The target was dTDP-4-dehydrorhamnose 3,5-epimerase, an enzyme of bacterial rhamnose biosynthesis. Its binding site combined an exposed β-strand edge with neighbouring strands and loops bearing aromatic, aliphatic and charged side chains.

Target sequence: MIFTELSVAGAFLIDLDPHADERGLFARAFCAREFAEHGLKDTFVQANFSHNIHRGTLRGLHYQRAPHAEVKLVRCARGALFDVVVDLRPDSPSYGRWAGAELSADNHCALYVPEGCAHGFETLVDDTDAFYLVSAFYASGAEAGMRWDDPQIAIDWPIYPPVLISPKDAAASLFKEYAP

Starting minibinder, 72 residues: SIIEEIIEELEAELEELEASAEDEDNRFAAAKRNKKGRKHYSSGNRDSPQRKLRFFLRVSIYQLTKLRDALQ

The predicted pose of the binder on its target:
């Protein structure tokens, strides 16, 4: 795998390193040894799947608070989505910044989301499937959100406004701790 | 309606702003390529007047669209 650290400290874009022939490709999509060598979490406890019917479906931004903070390893299994990480860690050199990349069935990329960061995505085509691993179990009392259109974070969503967003995500809290 | 006319005006200004910015270093989102040629994006210059204006136009259009829809 090829690891590219993003502008959010500890967030990574991960490319496959495939062996290709006339049948297609074969590549390692997860390796605990390679993750540990990059200082990344190498143990995941749940996997989540979402099917998104419409292009321009926005989900996020979501995280779990300590002590239930989670790492996410995100892929797109069908279609394409724009994946986003926001740094909510007050002691981070990238606090209040965002990074993102297109994940698709065609590019096979993954995005590694550190603990203490918020995550979300916007689908780029109809019938887009997100598939992601998490390092902590779901804890309903620890779930938290951050507003997708926060003016201080200013995420550059590719489809604006989103075609579909849940009322809960649309009403999430703003990033009030940072004032430029 | 007056709301729809304002929305159309702001959309035209946003379109013009985005077209002029696509070929410059002050793109709204900073884009980079890794060793595989894979694009990734990040927070650009937050203090850029063009980024602030673009974000303001996007938010204003969204809020006015919601208001228009609520009044129907």
């Amino acid at each position: 795998m090829i690891f590219t650290e993003l502008s959010v400290a500890g967030a990574f874009l991960i490319d496959l390193d495939p062996h290709a022939d006339e049948r297609g490709l074969f590549a390692r999509a997860f390796c605990a040894r390679e993750f540990a060598e990059h200082g990344l979490k190498d143990t995941f406890v749940q996997a989540n799947f979402s099917h998104n019917i419409h292009r321009g479906t926005l989900r996020g931004l979501h995280y779990q608070r300590a002590p239930h903070a989670e790492v996410k390893l995100v892929r797109c299994a069908r279609g394409a989505l724009f994946d986003v990480v926001v740094d909510l860690r007050p002691d981070s050199p990238s606090y209040g910044r965002w990074a993102g990349a297109e994940l698709s069935a065609d590019n096979h990329c993954a995005l590694y989301v550190p603990e203490g960061c918020a995550h979300g995505f916007e689908t780029l085509v109809d019938d887009t499937d997100a598939f992601y691993l998490v390092s902590a179990f779901y804890a309903s009392g620890a779930e938290a959100g951050m507003r997708w259109d926060d003016p201080q974070i200013a995420i550059d969503w590719p489809i604006y406004p989103p075609v579909l967003i849940s009322p809960k995500d649309a009403a999430a809290s703003l990033f009030k701790e940072y004032a430029p | 309606s007056i709301i729809e006319e304002i929305i159309e005006e702001l959309e035209a200004e946003l379109e013009e702003l985005e077209a002029s910015a696509e070929d410059e270093d002050n793109r709204f989102a900073a884009a980079k390529r890794n060793k595989k040629g894979r694009k990734h994006y990040s927070s650009g210059n937050r203090d850029s007047p063009q980024r602030k204006l673009r974000f303001f136009l996007r938010v204003s259009i969204y809020q006015l669209t919601k208001l228009r829809d609520a009044l129907q």

In the starting design, the binder's second strand paired with the target backbone around Trp98 and Gly100, while its second helix lay along the target loop from Trp148 to Pro161. All structures, and every judgement of how a substitution affected binding, were computed rather than measured. Each mutant was made from and compared with the best design so far, termed the reference.

## Ser42Leu and Gly44Asn

The Ser42Leu/Gly44Asn mutant seemed, in prediction, to bind less strongly than the starting design. Binder Ser42 had only grazed target Ser7, Trp98 and Ala99, and binder Gly44 had lacked a stable partner. The mutant could not be placed reliably, leaving the loss unexplained.

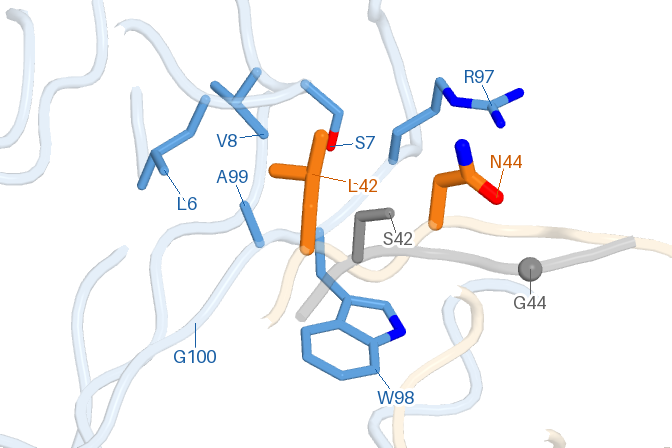
Ser42Leu and Gly44Asn overlaid on the reference pose, with old side chains gray, new ones orange and target residues, including Ser7 and Trp98, blue. Throughout, dashed lines are the polar contacts of just the one model drawn; only those that persist from model to model count as bonds in the text.

## Gly44Asp

The Gly44Asp mutant was expected to bind far more tightly, and became the reference. Where glycine had offered no side chain, aspartate hydrogen-bonded to target Ser7 and formed a salt bridge with target Arg97. This charge pairing probably drove the gain, although binder Arg51 also acquired a hydrogen bond to the target's Ala154 backbone.

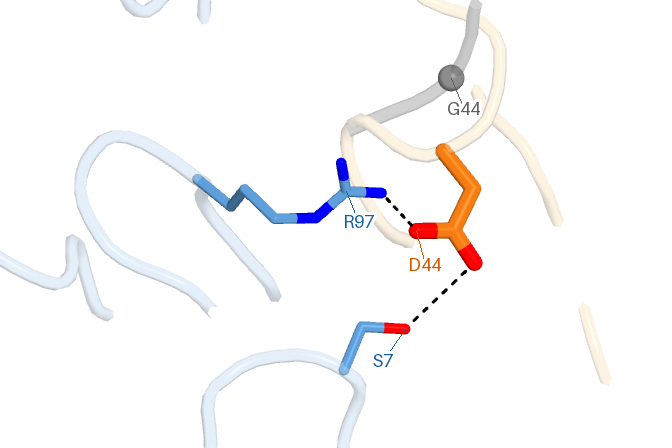
Gly44Asp with target Ser7 and Arg97.

## Arg58Ser

Following Arg58Ser, the complex showed greatly impaired predicted binding. Serine still touched target Tyr160 but lost arginine's hydrogen bond to the backbone of target Trp157, presumably because it was too short to reach.

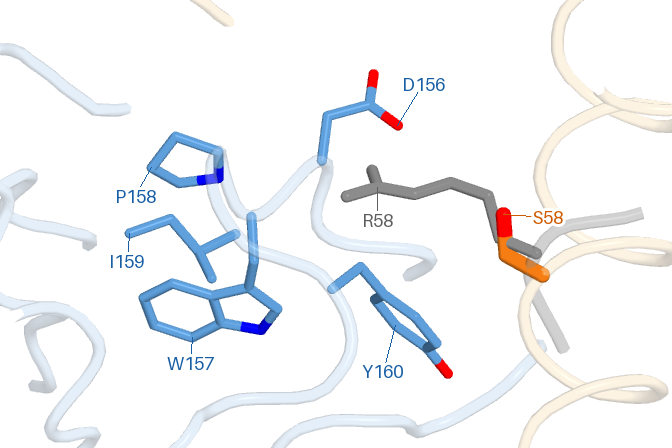
Arg58Ser beside the target loop from Asp156 to Tyr160.

## Lys36Asn and Ser43Asp

The Lys36Asn/Ser43Asp mutant appeared to bind more strongly in the model, and both substitutions were carried forward. Binder Asp43 kept serine's hydrogen bonds to the target's Trp98 backbone and added a salt bridge to target Arg97. Binder Asn36 only brushed target Ile2 and Asp15, against which lysine had packed. The salt bridge was a plausible cause, but neither substitution was tested alone.

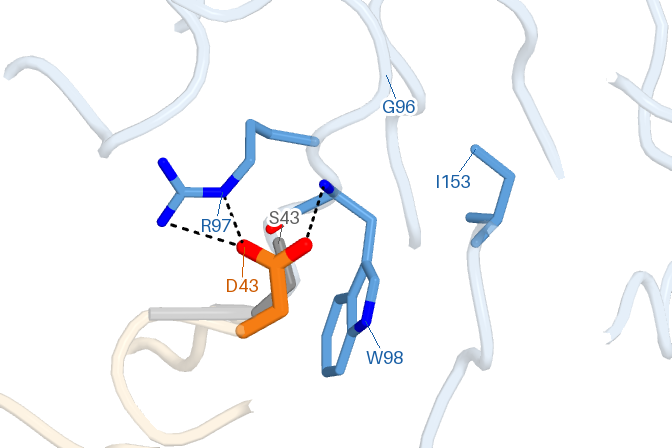
Ser43Asp with target Gly96, Arg97, Trp98 and Ile153.

## His40Asn and Asp43Met

The His40Asn/Asp43Met mutant was expected to bind much more weakly than the reference. It gave up the histidine that rested on target Leu6 and the carboxylate that paired with target Arg97. Either loss could have mattered, but no dependable bound structure emerged to distinguish them.

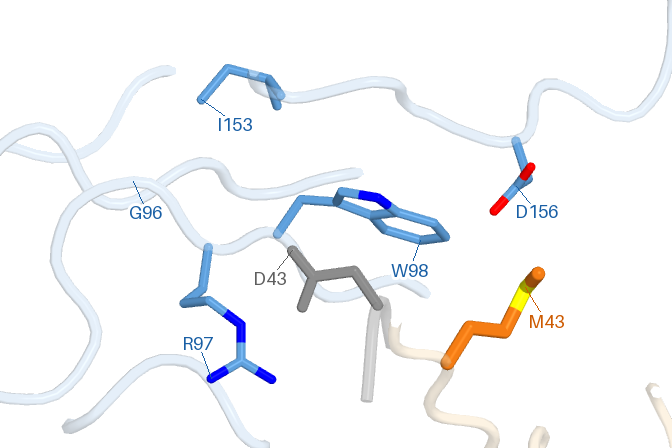
Asp43Met overlaid on the reference pose, near target Arg97 and Trp98.

## Arg38Leu and Phe55Tyr

After Arg38Leu and Phe55Tyr, computed binding was essentially unchanged, and the reference was retained. Binder Leu38 lay against target Leu13 and Cys109, perhaps offsetting the loss of arginine's salt bridge to target Asp15 and hydrogen bond to the target's Asn107 backbone. Binder Tyr55 kept phenylalanine's contact with target Ala154, but not with Pro151.

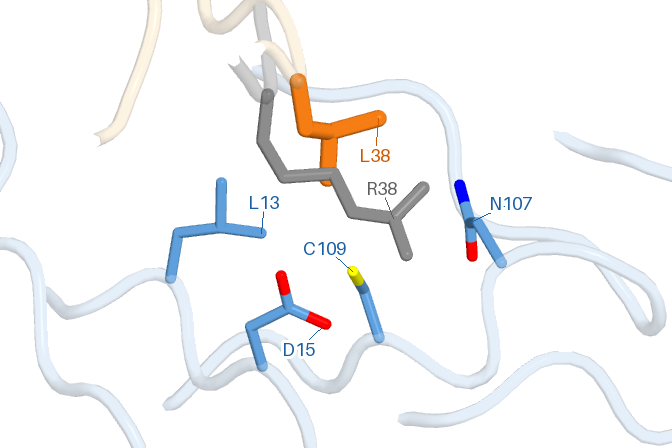
Arg38Leu with target Leu13, Asp15, Asn107 and Cys109.

## Asp43Met and Phe55Tyr

As modelled, the Asp43Met/Phe55Tyr mutant seemed to bind far less strongly. Methionine packed against target Trp98 and Ala154, but the hydrogen bonds from position 43 to Trp98 disappeared, as did the salt bridges from binder positions 43 and 44 to target Arg97. Binder Tyr55 again missed target Pro151. Since that tyrosine had been tolerated alongside Arg38Leu, methionine was the likelier cause.

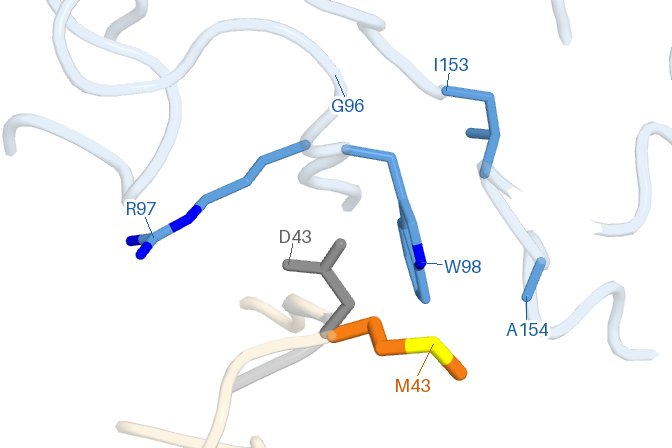
Asp43Met with target Arg97, Trp98 and Ala154.

## Arg27Lys and Arg46Tyr

Much weaker binding was expected of the Arg27Lys/Arg46Tyr mutant. Binder Arg27 had lain against target Phe82 and Pro158 and formed a salt bridge with Glu102, whereas lysine merely skimmed target Asp156. Binder Tyr46 lost arginine's contact with target Arg97 and found no replacement. Both positions thus disengaged, and their effects could not be separated.

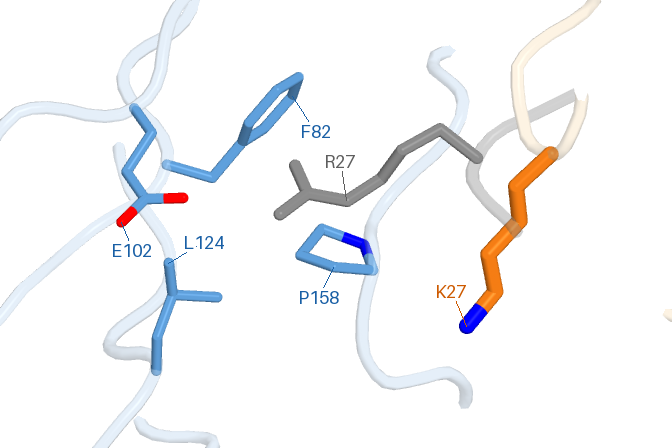
Arg27Lys with target Phe82, Glu102, Leu124 and Pro158.

## Asp44Tyr and Tyr62Leu

Following Asp44Tyr and Tyr62Leu, predicted binding was severely impaired. Binder Tyr44 made no lasting contact, forfeiting the salt bridge to target Arg97, while binder Leu62 still met target Tyr160 and Pro161. The earlier Gly44Asp result implicated the missing carboxylate, although the smaller side chain at position 62 may have contributed.

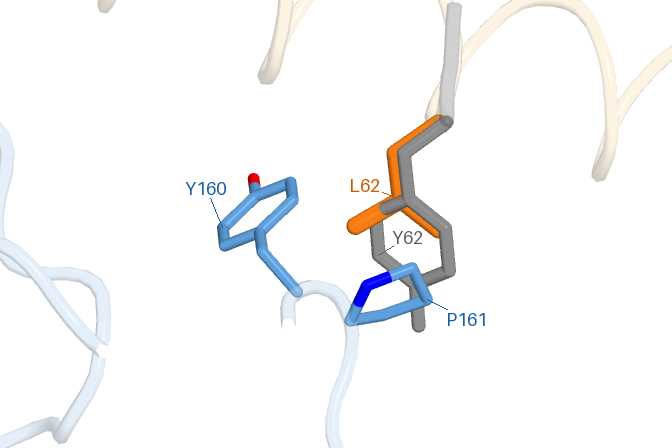
Tyr62Leu with target Tyr160 and Pro161.

## Arg46Asp

The Arg46Asp mutant appeared, by computation, to bind far less strongly. Binder Arg46 had sat against the like-charged target Arg97, so an acid might have looked attractive, yet aspartate found no steady partner. Binder Arg51 also lost its hydrogen bond to target Ala154, and binder Phe55 its contact with target Pro151. The long arginine may therefore have helped seat the neighbouring helix.

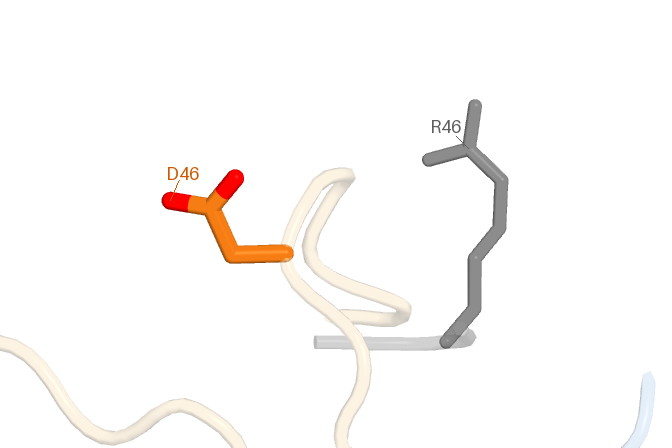
Arg46Asp, with the reference binder overlaid on the mutant pose and no target residue near enough to draw.

## Arg38Lys and Asp43Ser

The Arg38Lys/Asp43Ser mutant was expected to bind more weakly, though with some doubt. Lysine preserved the salt bridge to target Asp15 but not the hydrogen bond to the target's Asn107 backbone. Serine preserved the hydrogen bonds to target Trp98 but not the salt bridge to Arg97. Either omission could have accounted for a decline.

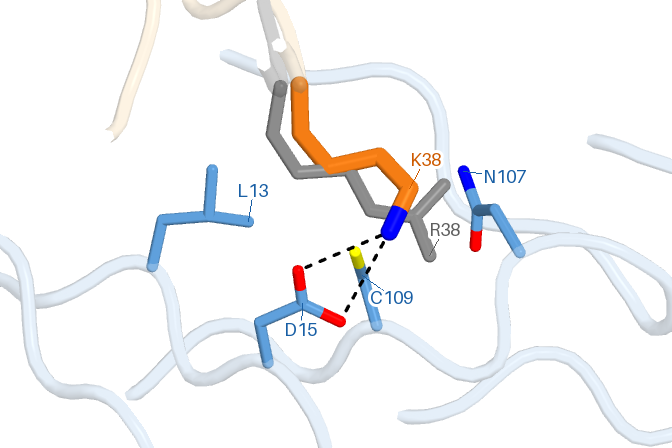
Arg38Lys with target Leu13, Asp15, Asn107 and Cys109.

## Arg38Lys and Tyr62Lys

With Arg38Lys and Tyr62Lys, the complex showed sharply impaired modelled binding. Binder Lys38 behaved as before, but binder Lys62 abandoned the packing that tyrosine had made with target Tyr160 and Pro161. This suggested, without isolating the effect, that a flexible, charged side chain suited that largely nonpolar patch poorly.

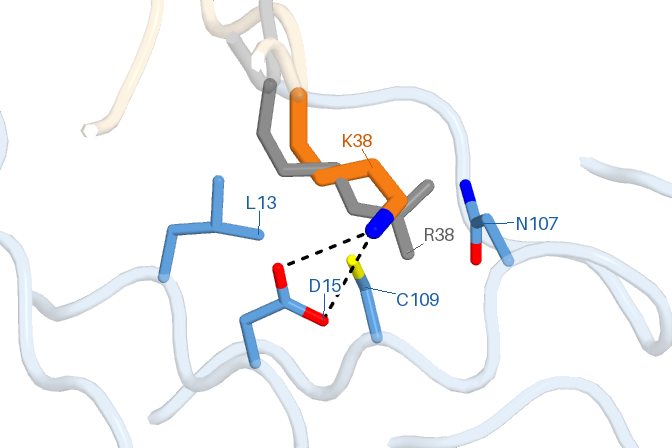
Arg38Lys beside target Asp15, with Leu13, Asn107 and Cys109 also drawn.

## Arg51Tyr and Val59Ser

The Arg51Tyr/Val59Ser mutant seemed, in prediction, to bind more strongly, and became the reference. Tyrosine surrendered arginine's salt bridge to target Asp156 but kept the hydrogen bond to the target's Ala154 backbone, packed against both residues and hydrogen-bonded to target Trp98. Binder Arg46 meanwhile left target Arg97 for the backbones of target Gly96 and Gln152. Binder Ser59, like valine, scarcely reached target Tyr160, so the contacts pointed to tyrosine, although it was not tested alone.

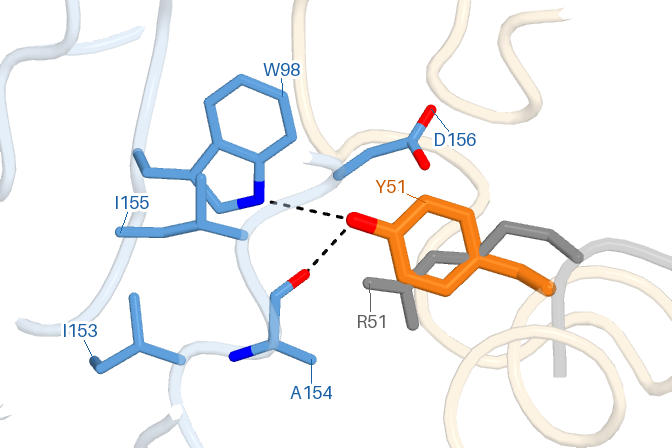
Arg51Tyr with target Trp98, Ala154 and Asp156.

## Gln63Tyr

The Gln63Tyr mutant was expected to bind about as tightly as the reference, and was not adopted. Tyrosine hydrogen-bonded to target Asp149, which glutamine had hardly touched. Such a bond may have done little more than replace bonds to water.

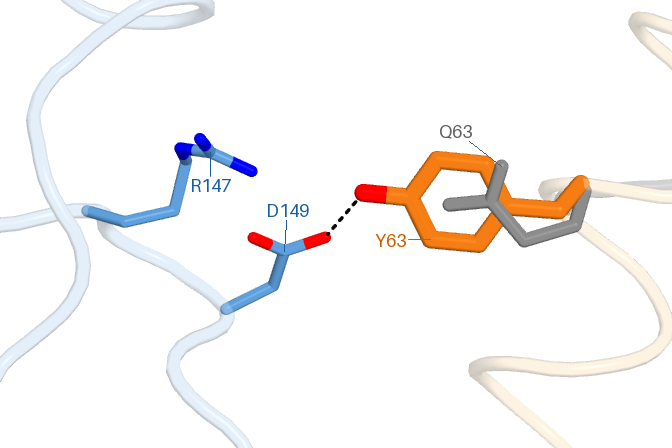
Gln63Tyr with target Arg147 and Asp149.

## Tyr41Lys

Following Tyr41Lys, computed binding was greatly impaired. Lysine retained the backbone pairing with target Gly100 and contact with Phe82 and Trp98, even adding a salt bridge to target Asp156. However, binder Arg27, Phe28 and Ala29 lost interactions with target Phe82, Asp156 and Trp98, respectively. The ring probably covered this aromatic surface better and supported that binder loop.

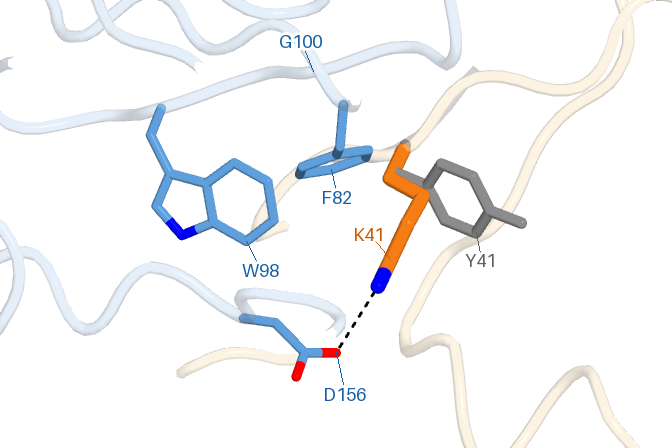
Tyr41Lys with target Phe82, Trp98, Gly100 and Asp156.

## Preferences of the site

The best design carried Lys36Asn, Ser43Asp, Gly44Asp, Arg51Tyr and Val59Ser, and was predicted to bind far more strongly than the starting design.

Final sequence: SIIEEIIEELEAELEELEASAEDEDNRFAAAKRNKNGRKHYSDDNRDSPQYKLRFFLRSSIYQLTKLRDALQ

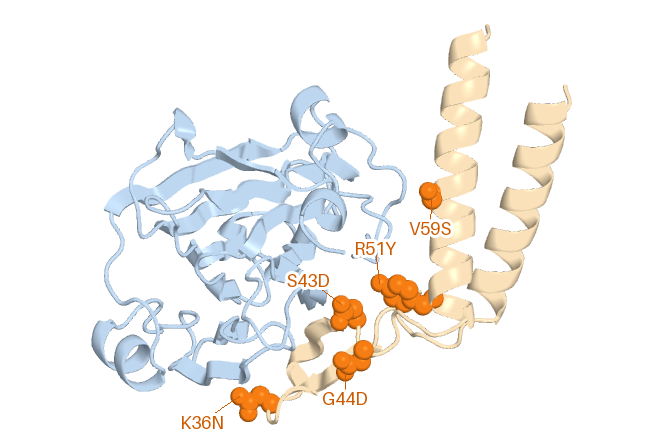
The final complex, with the target pale blue, the binder pale orange and side chains differing from the start as orange spheres.

The predictions favored short acidic side chains facing target Arg97, clearly at binder position 44 and probably at 43. They also favored an aromatic ring at position 41, against target Phe82 and Trp98, and long arginines at 46 and 58 that could reach the target backbone. Paired substitutions gave more tentative support to tyrosines at binder positions 51 and 62 and arginine at 27, whereas positions 38, 55 and 63 tolerated some variation.

The changes to avoid, according to the predictions, were lysine at binder position 41, aspartate at 46 and serine at 58, and probably bulky neutral residues at 43 or 44 and lysine at 62. An added hydrogen bond or salt bridge did not by itself ensure stronger predicted binding, particularly where surrounding packing was lost.